Designing a minibinder against a Holdemanella GGDEF domain-containing protein

An arginine stands at the edge of a patch rich in methionine and leucine on the target, a GGDEF domain-containing protein from Holdemanella. A 65-residue minibinder is modelled against this site. All structures and effects on binding here are computed estimates, not measurements.

Target sequence: MTGISNRRSREKMIERVLNNKVSGMMCLVDCDKFKSINDTYGYMAVDEVIVAIAHTLQKSCRDKDVAMRLGGDEFALFIPGVTERKCANAFFKRLFENLKQIQIESIKDHPIIMSLGLAFMMEKKN

Starting binder sequence: MTIEERLEKFLRLLKKIFGKRIKINGIYLIESDEDEAVFLIELTIDGKKWFVPYRVKLPFKNKSN

The binder's first helix lies across the patch, with its backbone hydrogen-bonded to target Arg10. Its third strand pairs with the target strand carrying Leu118 and Phe120. Every substitution below is in the binder, and each variant is compared with the incumbent, the best design so far.

1. What follows from changing leucine 13 to tyrosine, isoleucine 17 to valine and arginine 21 to tyrosine? Prediction: The modelled interface deteriorates, and no reliable binding arrangement emerges. In the incumbent's helix, Leu13 rests on target Leu28, Leu70 and Ala76, while Ile17 meets target Met13, Ile14, Met26 and Met68. Loop residue Arg21 only grazes the target. Tyrosine may crowd this nonpolar surface and valine may underfill it, but their effects cannot be separated.

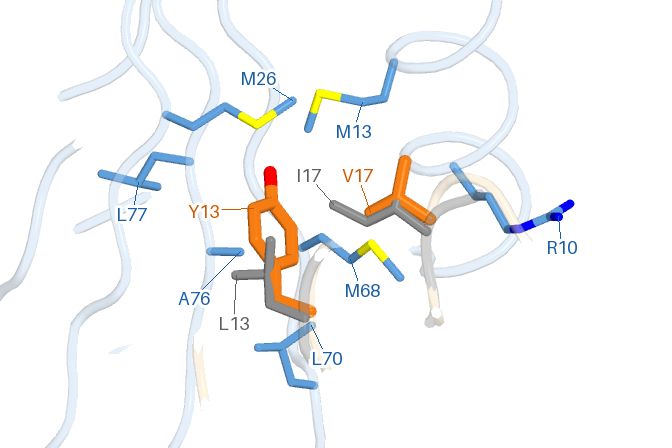
Leucine 13 to tyrosine and isoleucine 17 to valine near target Met26, Met68 and Leu70, with old side chains gray, new ones orange and target residues blue. Dashes in these pictures mark polar contacts in a single prediction; the text counts only contacts that most of the models share.

2. How does the helix respond to lysine 9 to leucine, leucine 14 to methionine and phenylalanine 18 to tyrosine? Prediction: Binding is expected to weaken, with the binder's placement left uncertain. Leucine cannot make the salt bridges from Lys9 to target Asp30 and Glu74. Tyrosine adds a hydroxyl where Phe18 meets nonpolar target Ile14, Val17 and Leu18. Either could matter more than the change at Leu14, which merely brushes target Met26.

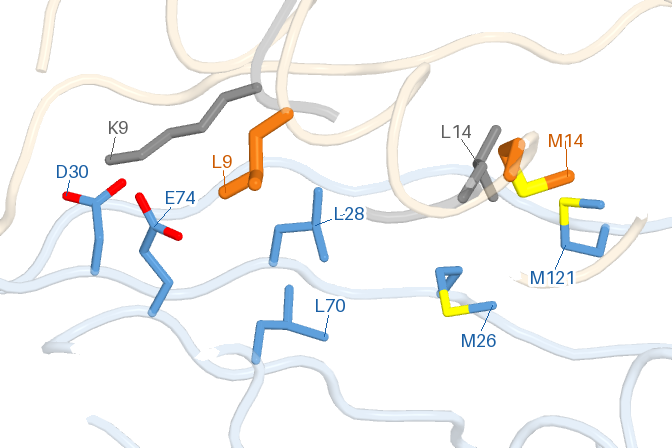
Lysine 9 to leucine and leucine 14 to methionine near target Met26, Asp30 and Glu74.

3. What happens with phenylalanine 60 to asparagine, in a loop? Prediction: The modelled interface is about as good as before, so the incumbent stays. Neither side chain keeps a lasting contact with the target. Binder Arg6 loses its salt bridge to target Asp30 and binder Arg55 its packing on target Leu118, at no evident cost.

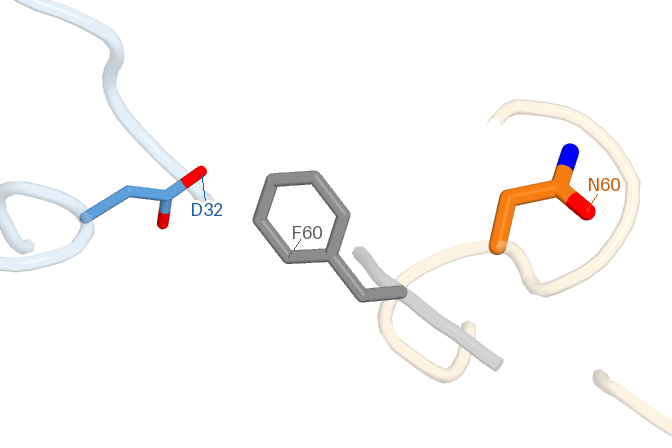
Phenylalanine 60 to asparagine, with target Asp32.

4. What does lysine 49 to glutamate do in the third strand? Prediction: It is predicted to strengthen binding and becomes the incumbent. Lys49 hardly reaches target Lys124, whereas Glu49 lies against it and forms a backbone hydrogen bond with it. Binder Phe51 also gains a backbone bond with target Met122, although some packing on target Leu118 and Ala119 is lost. Replacing a like charge with an opposite one probably lets the strands pair further along.

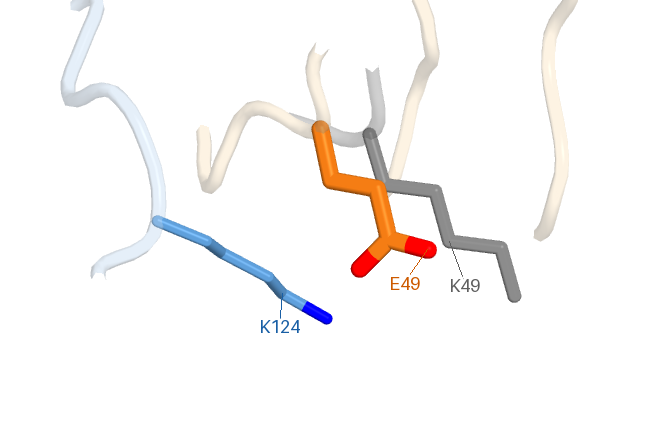
Lysine 49 to glutamate beside target Lys124.

5. What comes of leucine 13 to methionine together with lysine 48 to arginine? Prediction: The modelled interface improves, and both are carried forward. Met13 keeps the helix on target Leu28 and Leu70, touching Glu74 in place of Ala76. In the third strand, Lys48 only skims target Glu123, but Arg48 forms a salt bridge with it, lies against target Leu18 and hydrogen-bonds to that leucine's backbone. Arginine's broad charged group suits such bridging, though the gain belongs to the pair.

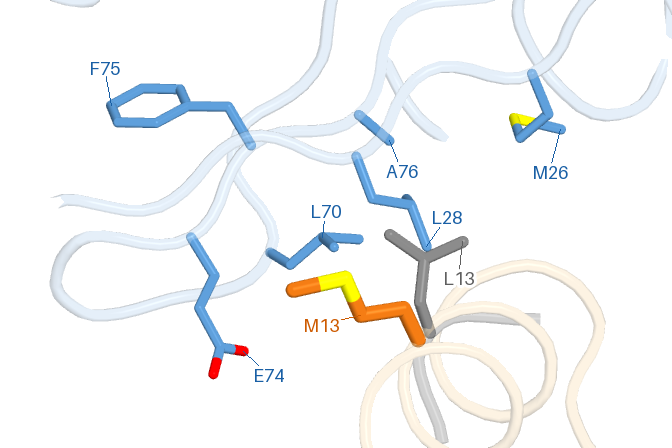
Leucine 13 to methionine among target Leu28, Leu70, Glu74 and Ala76.

6. What is the effect of phenylalanine 18 to proline, in the helix? Prediction: The modelled interface deteriorates sharply, leaving no dependable docking position. Phe18 covers target Ile14 and Val17. Proline offers much less nonpolar surface and lacks the backbone hydrogen a helix uses, so both packing and helix shape may suffer.

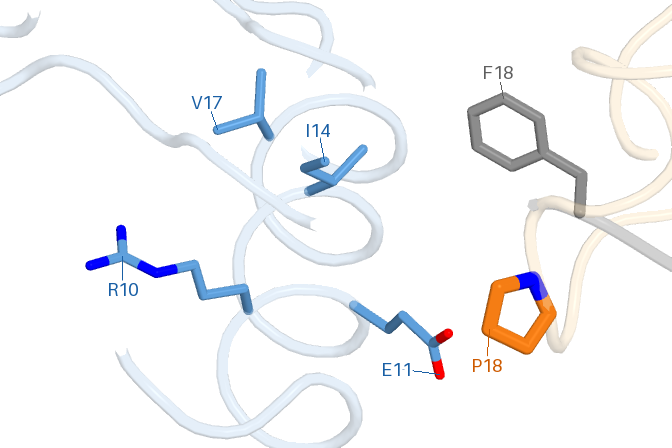
Phenylalanine 18 to proline near target Ile14 and Val17.

7. How does a variant with lysine 9 to arginine, phenylalanine 10 to valine and arginine 48 to tyrosine fare? Prediction: Much weaker binding is expected, and the complex cannot be placed with confidence. Arginine keeps the charge that Lys9 offers target Asp30 and Glu74, but changes its shape. Valine may fall short of target Leu28 and Ala119, which Phe10 reaches, and tyrosine cannot form a salt bridge with target Glu123. Any of these could contribute.

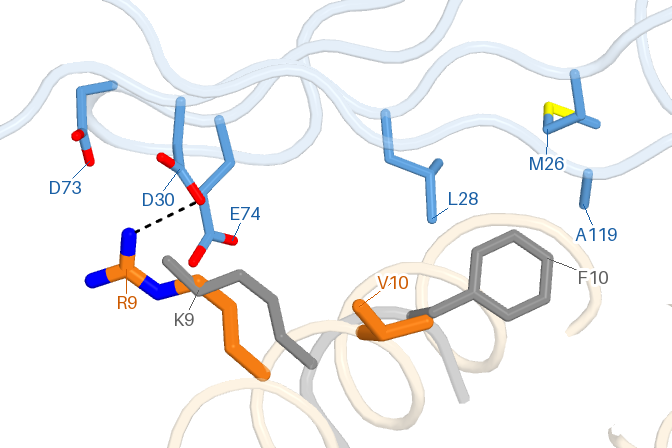
Lysine 9 to arginine and phenylalanine 10 to valine near target Leu28, Asp30, Glu74 and Ala119.

8. What about isoleucine 17 to tryptophan, tryptophan 50 to threonine and valine 52 to tryptophan? Prediction: The modelled interface deteriorates severely, with no convincing arrangement of the chains. Ile17 sits among target Met13, Met26, Met68 and Leu70, and Val52 rests on target Met121, so tryptophan may be too bulky at either spot. Threonine, meanwhile, removes the ring that spans target Val17 and Met121 through Glu123.

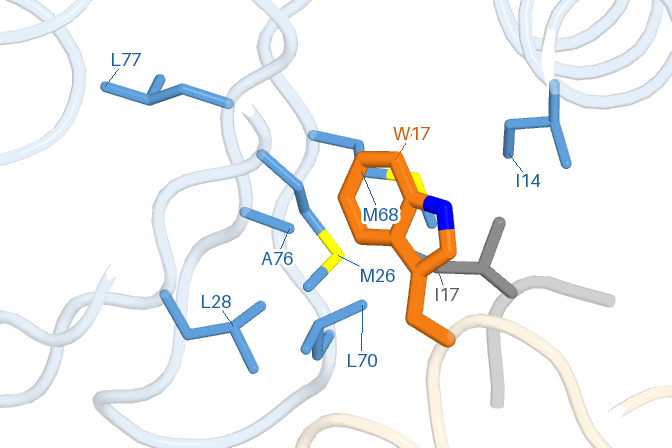
Isoleucine 17 to tryptophan near target Met26, Met68 and Leu70.

9. Where do glutamate 36 to serine, arginine 48 to lysine and glutamate 49 to lysine lead? Prediction: Together they are predicted to weaken binding greatly. In the second strand, Ser36 loses the salt bridge to target Arg85. Lys48 still pairs with target Glu123 but lets go of Leu18. Lys49 keeps the backbone bond to target Lys124 without the salt bridge the incumbent now has, and binder Phe51 loses its backbone bond to target Met122. Poorer charge matching probably loosens the strand pairing, despite a few new contacts elsewhere.

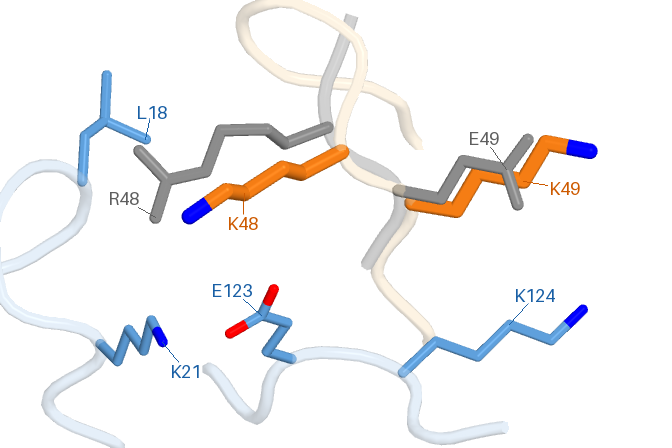
Arginine 48 to lysine and glutamate 49 to lysine near target Leu18, Glu123 and Lys124.

10. What results from methionine 13 to tryptophan with arginine 21 to alanine? Prediction: The modelled interface deteriorates markedly, and the binder finds no trustworthy position. Met13 fits against target Leu28, Leu70 and Glu74, whereas Arg21 scarcely touches Ile14 and Leu18. As with tyrosine in variant 1, a rigid ring may be too large at position 13, although both variants also alter position 21.

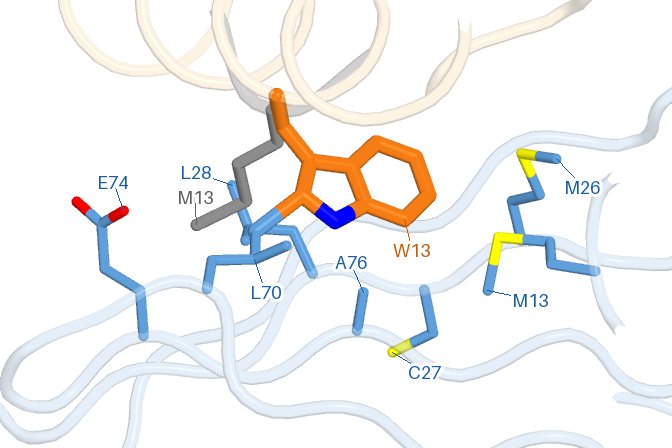
Methionine 13 to tryptophan among target Leu28, Leu70 and Glu74.

11. How does the third strand take tryptophan 50 to phenylalanine, phenylalanine 51 to threonine and arginine 55 to histidine? Prediction: Stronger binding is predicted, making this the incumbent. Phe50 keeps the tryptophan's contacts and adds target Leu18. Thr51, a good strand former, retains the backbone bond to target Met122 but stops packing on Lys124. His55 hydrogen-bonds to target Arg85, where arginine brought a like charge, and rests on target Phe120. Less repulsion and a snugger ring are both plausible reasons.

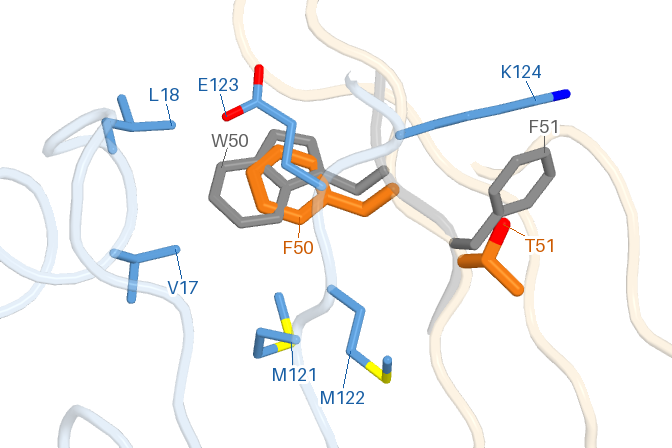
Tryptophan 50 to phenylalanine and phenylalanine 51 to threonine near target Leu18, Met122 and Lys124.

12. What happens with proline 53 to arginine, valine 56 to alanine and phenylalanine 60 to aspartate? Prediction: The modelled interface improves, and all three are kept. Arg53 preserves the backbone bond to target Phe120 but gives up proline's packing there. Positions 56 and 60 have no stable target contact before or after. Elsewhere, binder Thr51 settles against target Lys124 while other contacts lapse. The contacts do not explain the gain, though removing proline may allow a more regular strand.

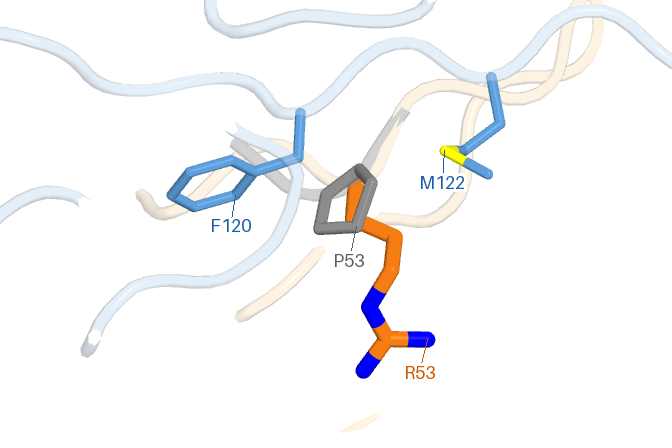
Proline 53 to arginine near target Phe120 and Met122.

13. What is the outcome of glutamate 42 to isoleucine with tyrosine 54 to proline? Prediction: This pair is predicted to weaken binding substantially. Ile42 loses the second strand's salt bridge to target Lys124. Pro54 still touches target Ala119 but no longer covers Gly117, and it may distort the pairing strand. Added contacts at binder Phe50 and His55 evidently do not compensate.

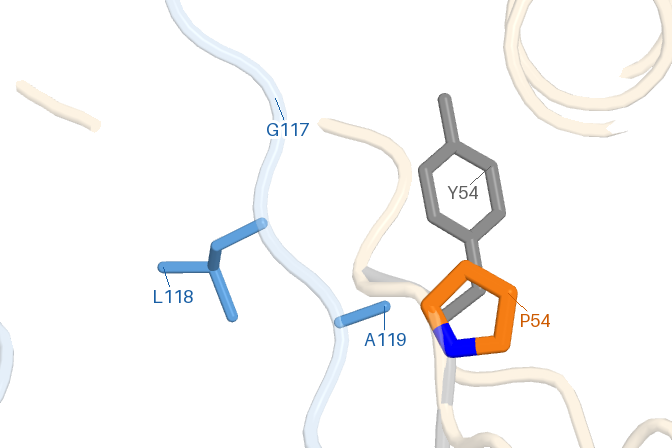
Tyrosine 54 to proline beside target Gly117, Leu118 and Ala119.

14. What does arginine 48 to glutamate do alone? Prediction: The modelled interface deteriorates. The salt bridge to target Glu123 gives way to neighbouring negative charges, and this position loses its packing and hydrogen bond with target Leu18. Binder Asp46 now touches that leucine, apparently without making up the loss. This isolated substitution supports a positive charge at position 48.

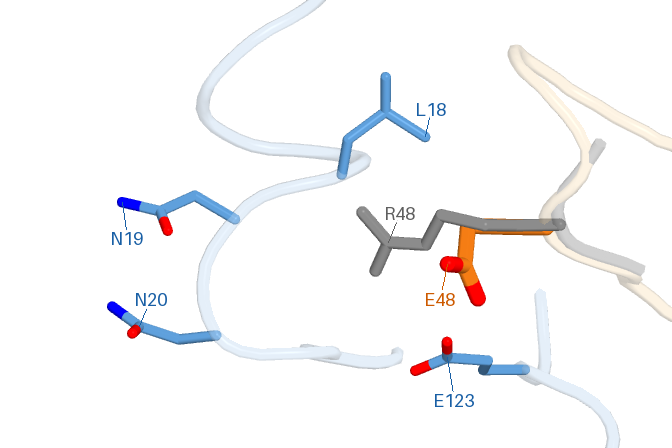
Arginine 48 to glutamate near target Leu18 and Glu123.

15. How about leucine 43 to isoleucine, in the second strand? Prediction: Modelled binding is essentially unchanged, and the incumbent remains. Leu43 has no persistent target contact, and the similarly nonpolar Ile43 only just reaches target Met121.

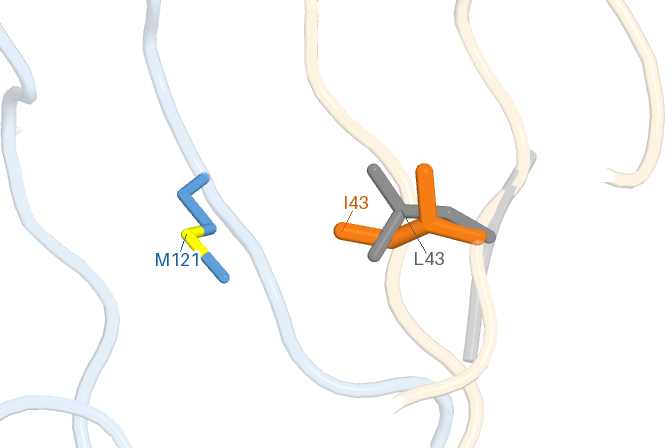
Leucine 43 to isoleucine, with target Met121.

16. What follows from isoleucine 30 to methionine, serine 32 to lysine and aspartate 33 to glutamate, in the first strand? Prediction: The modelled interface holds about level, so these are not adopted. None of the positions keeps contact with the target before or after, which probably explains the indifference.

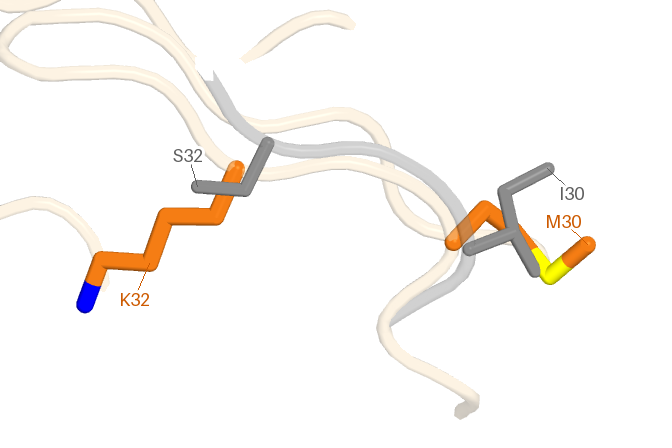
Isoleucine 30 to methionine and serine 32 to lysine, with no target residue near enough to draw.

The best design is variant 12, which also carries the substitutions from variants 4, 5 and 11. Its interface is confidently modelled, and it is predicted to bind far better than the starting design.

Final binder sequence: MTIEERLEKFLRMLKKIFGKRIKINGIYLIESDEDEAVFLIELTIDGREFTVRYHAKLPDKNKSN

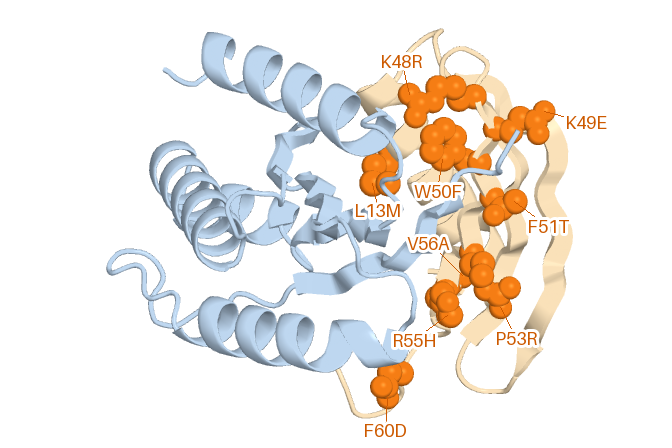
The whole final complex, with the target pale blue, the binder pale orange and side chains that differ from the start as orange spheres.

On the binder's helix, the predictions favor medium-sized aliphatic side chains at positions 13 and 17, over the target patch around Met26 and Leu70. They favor phenylalanine at 10 and 18, and lysine at 9 facing target Asp30 and Glu74. Most of these preferences rest on combined substitutions and remain tentative.

Along the third strand, the predictions favor backbone pairing from binder positions 49, 51, 53 and 55 to target Lys124, Met122, Phe120 and Leu118. Between these, binder Phe50, Val52 and Tyr54 supply packing. Charges should complement the target: binder Arg48 for target Glu123, binder Glu42 and Glu49 near target Lys124, and binder Glu36 with a largely neutral His55 near target Arg85.

The predictions argue against like charges at 48 and 49 and proline at 18. Less certainly, they disfavor proline at 54 and large rings at 13, 17 or 52. Substitutions tried only at binder positions 30, 32, 33, 43 or 60 make little predicted difference.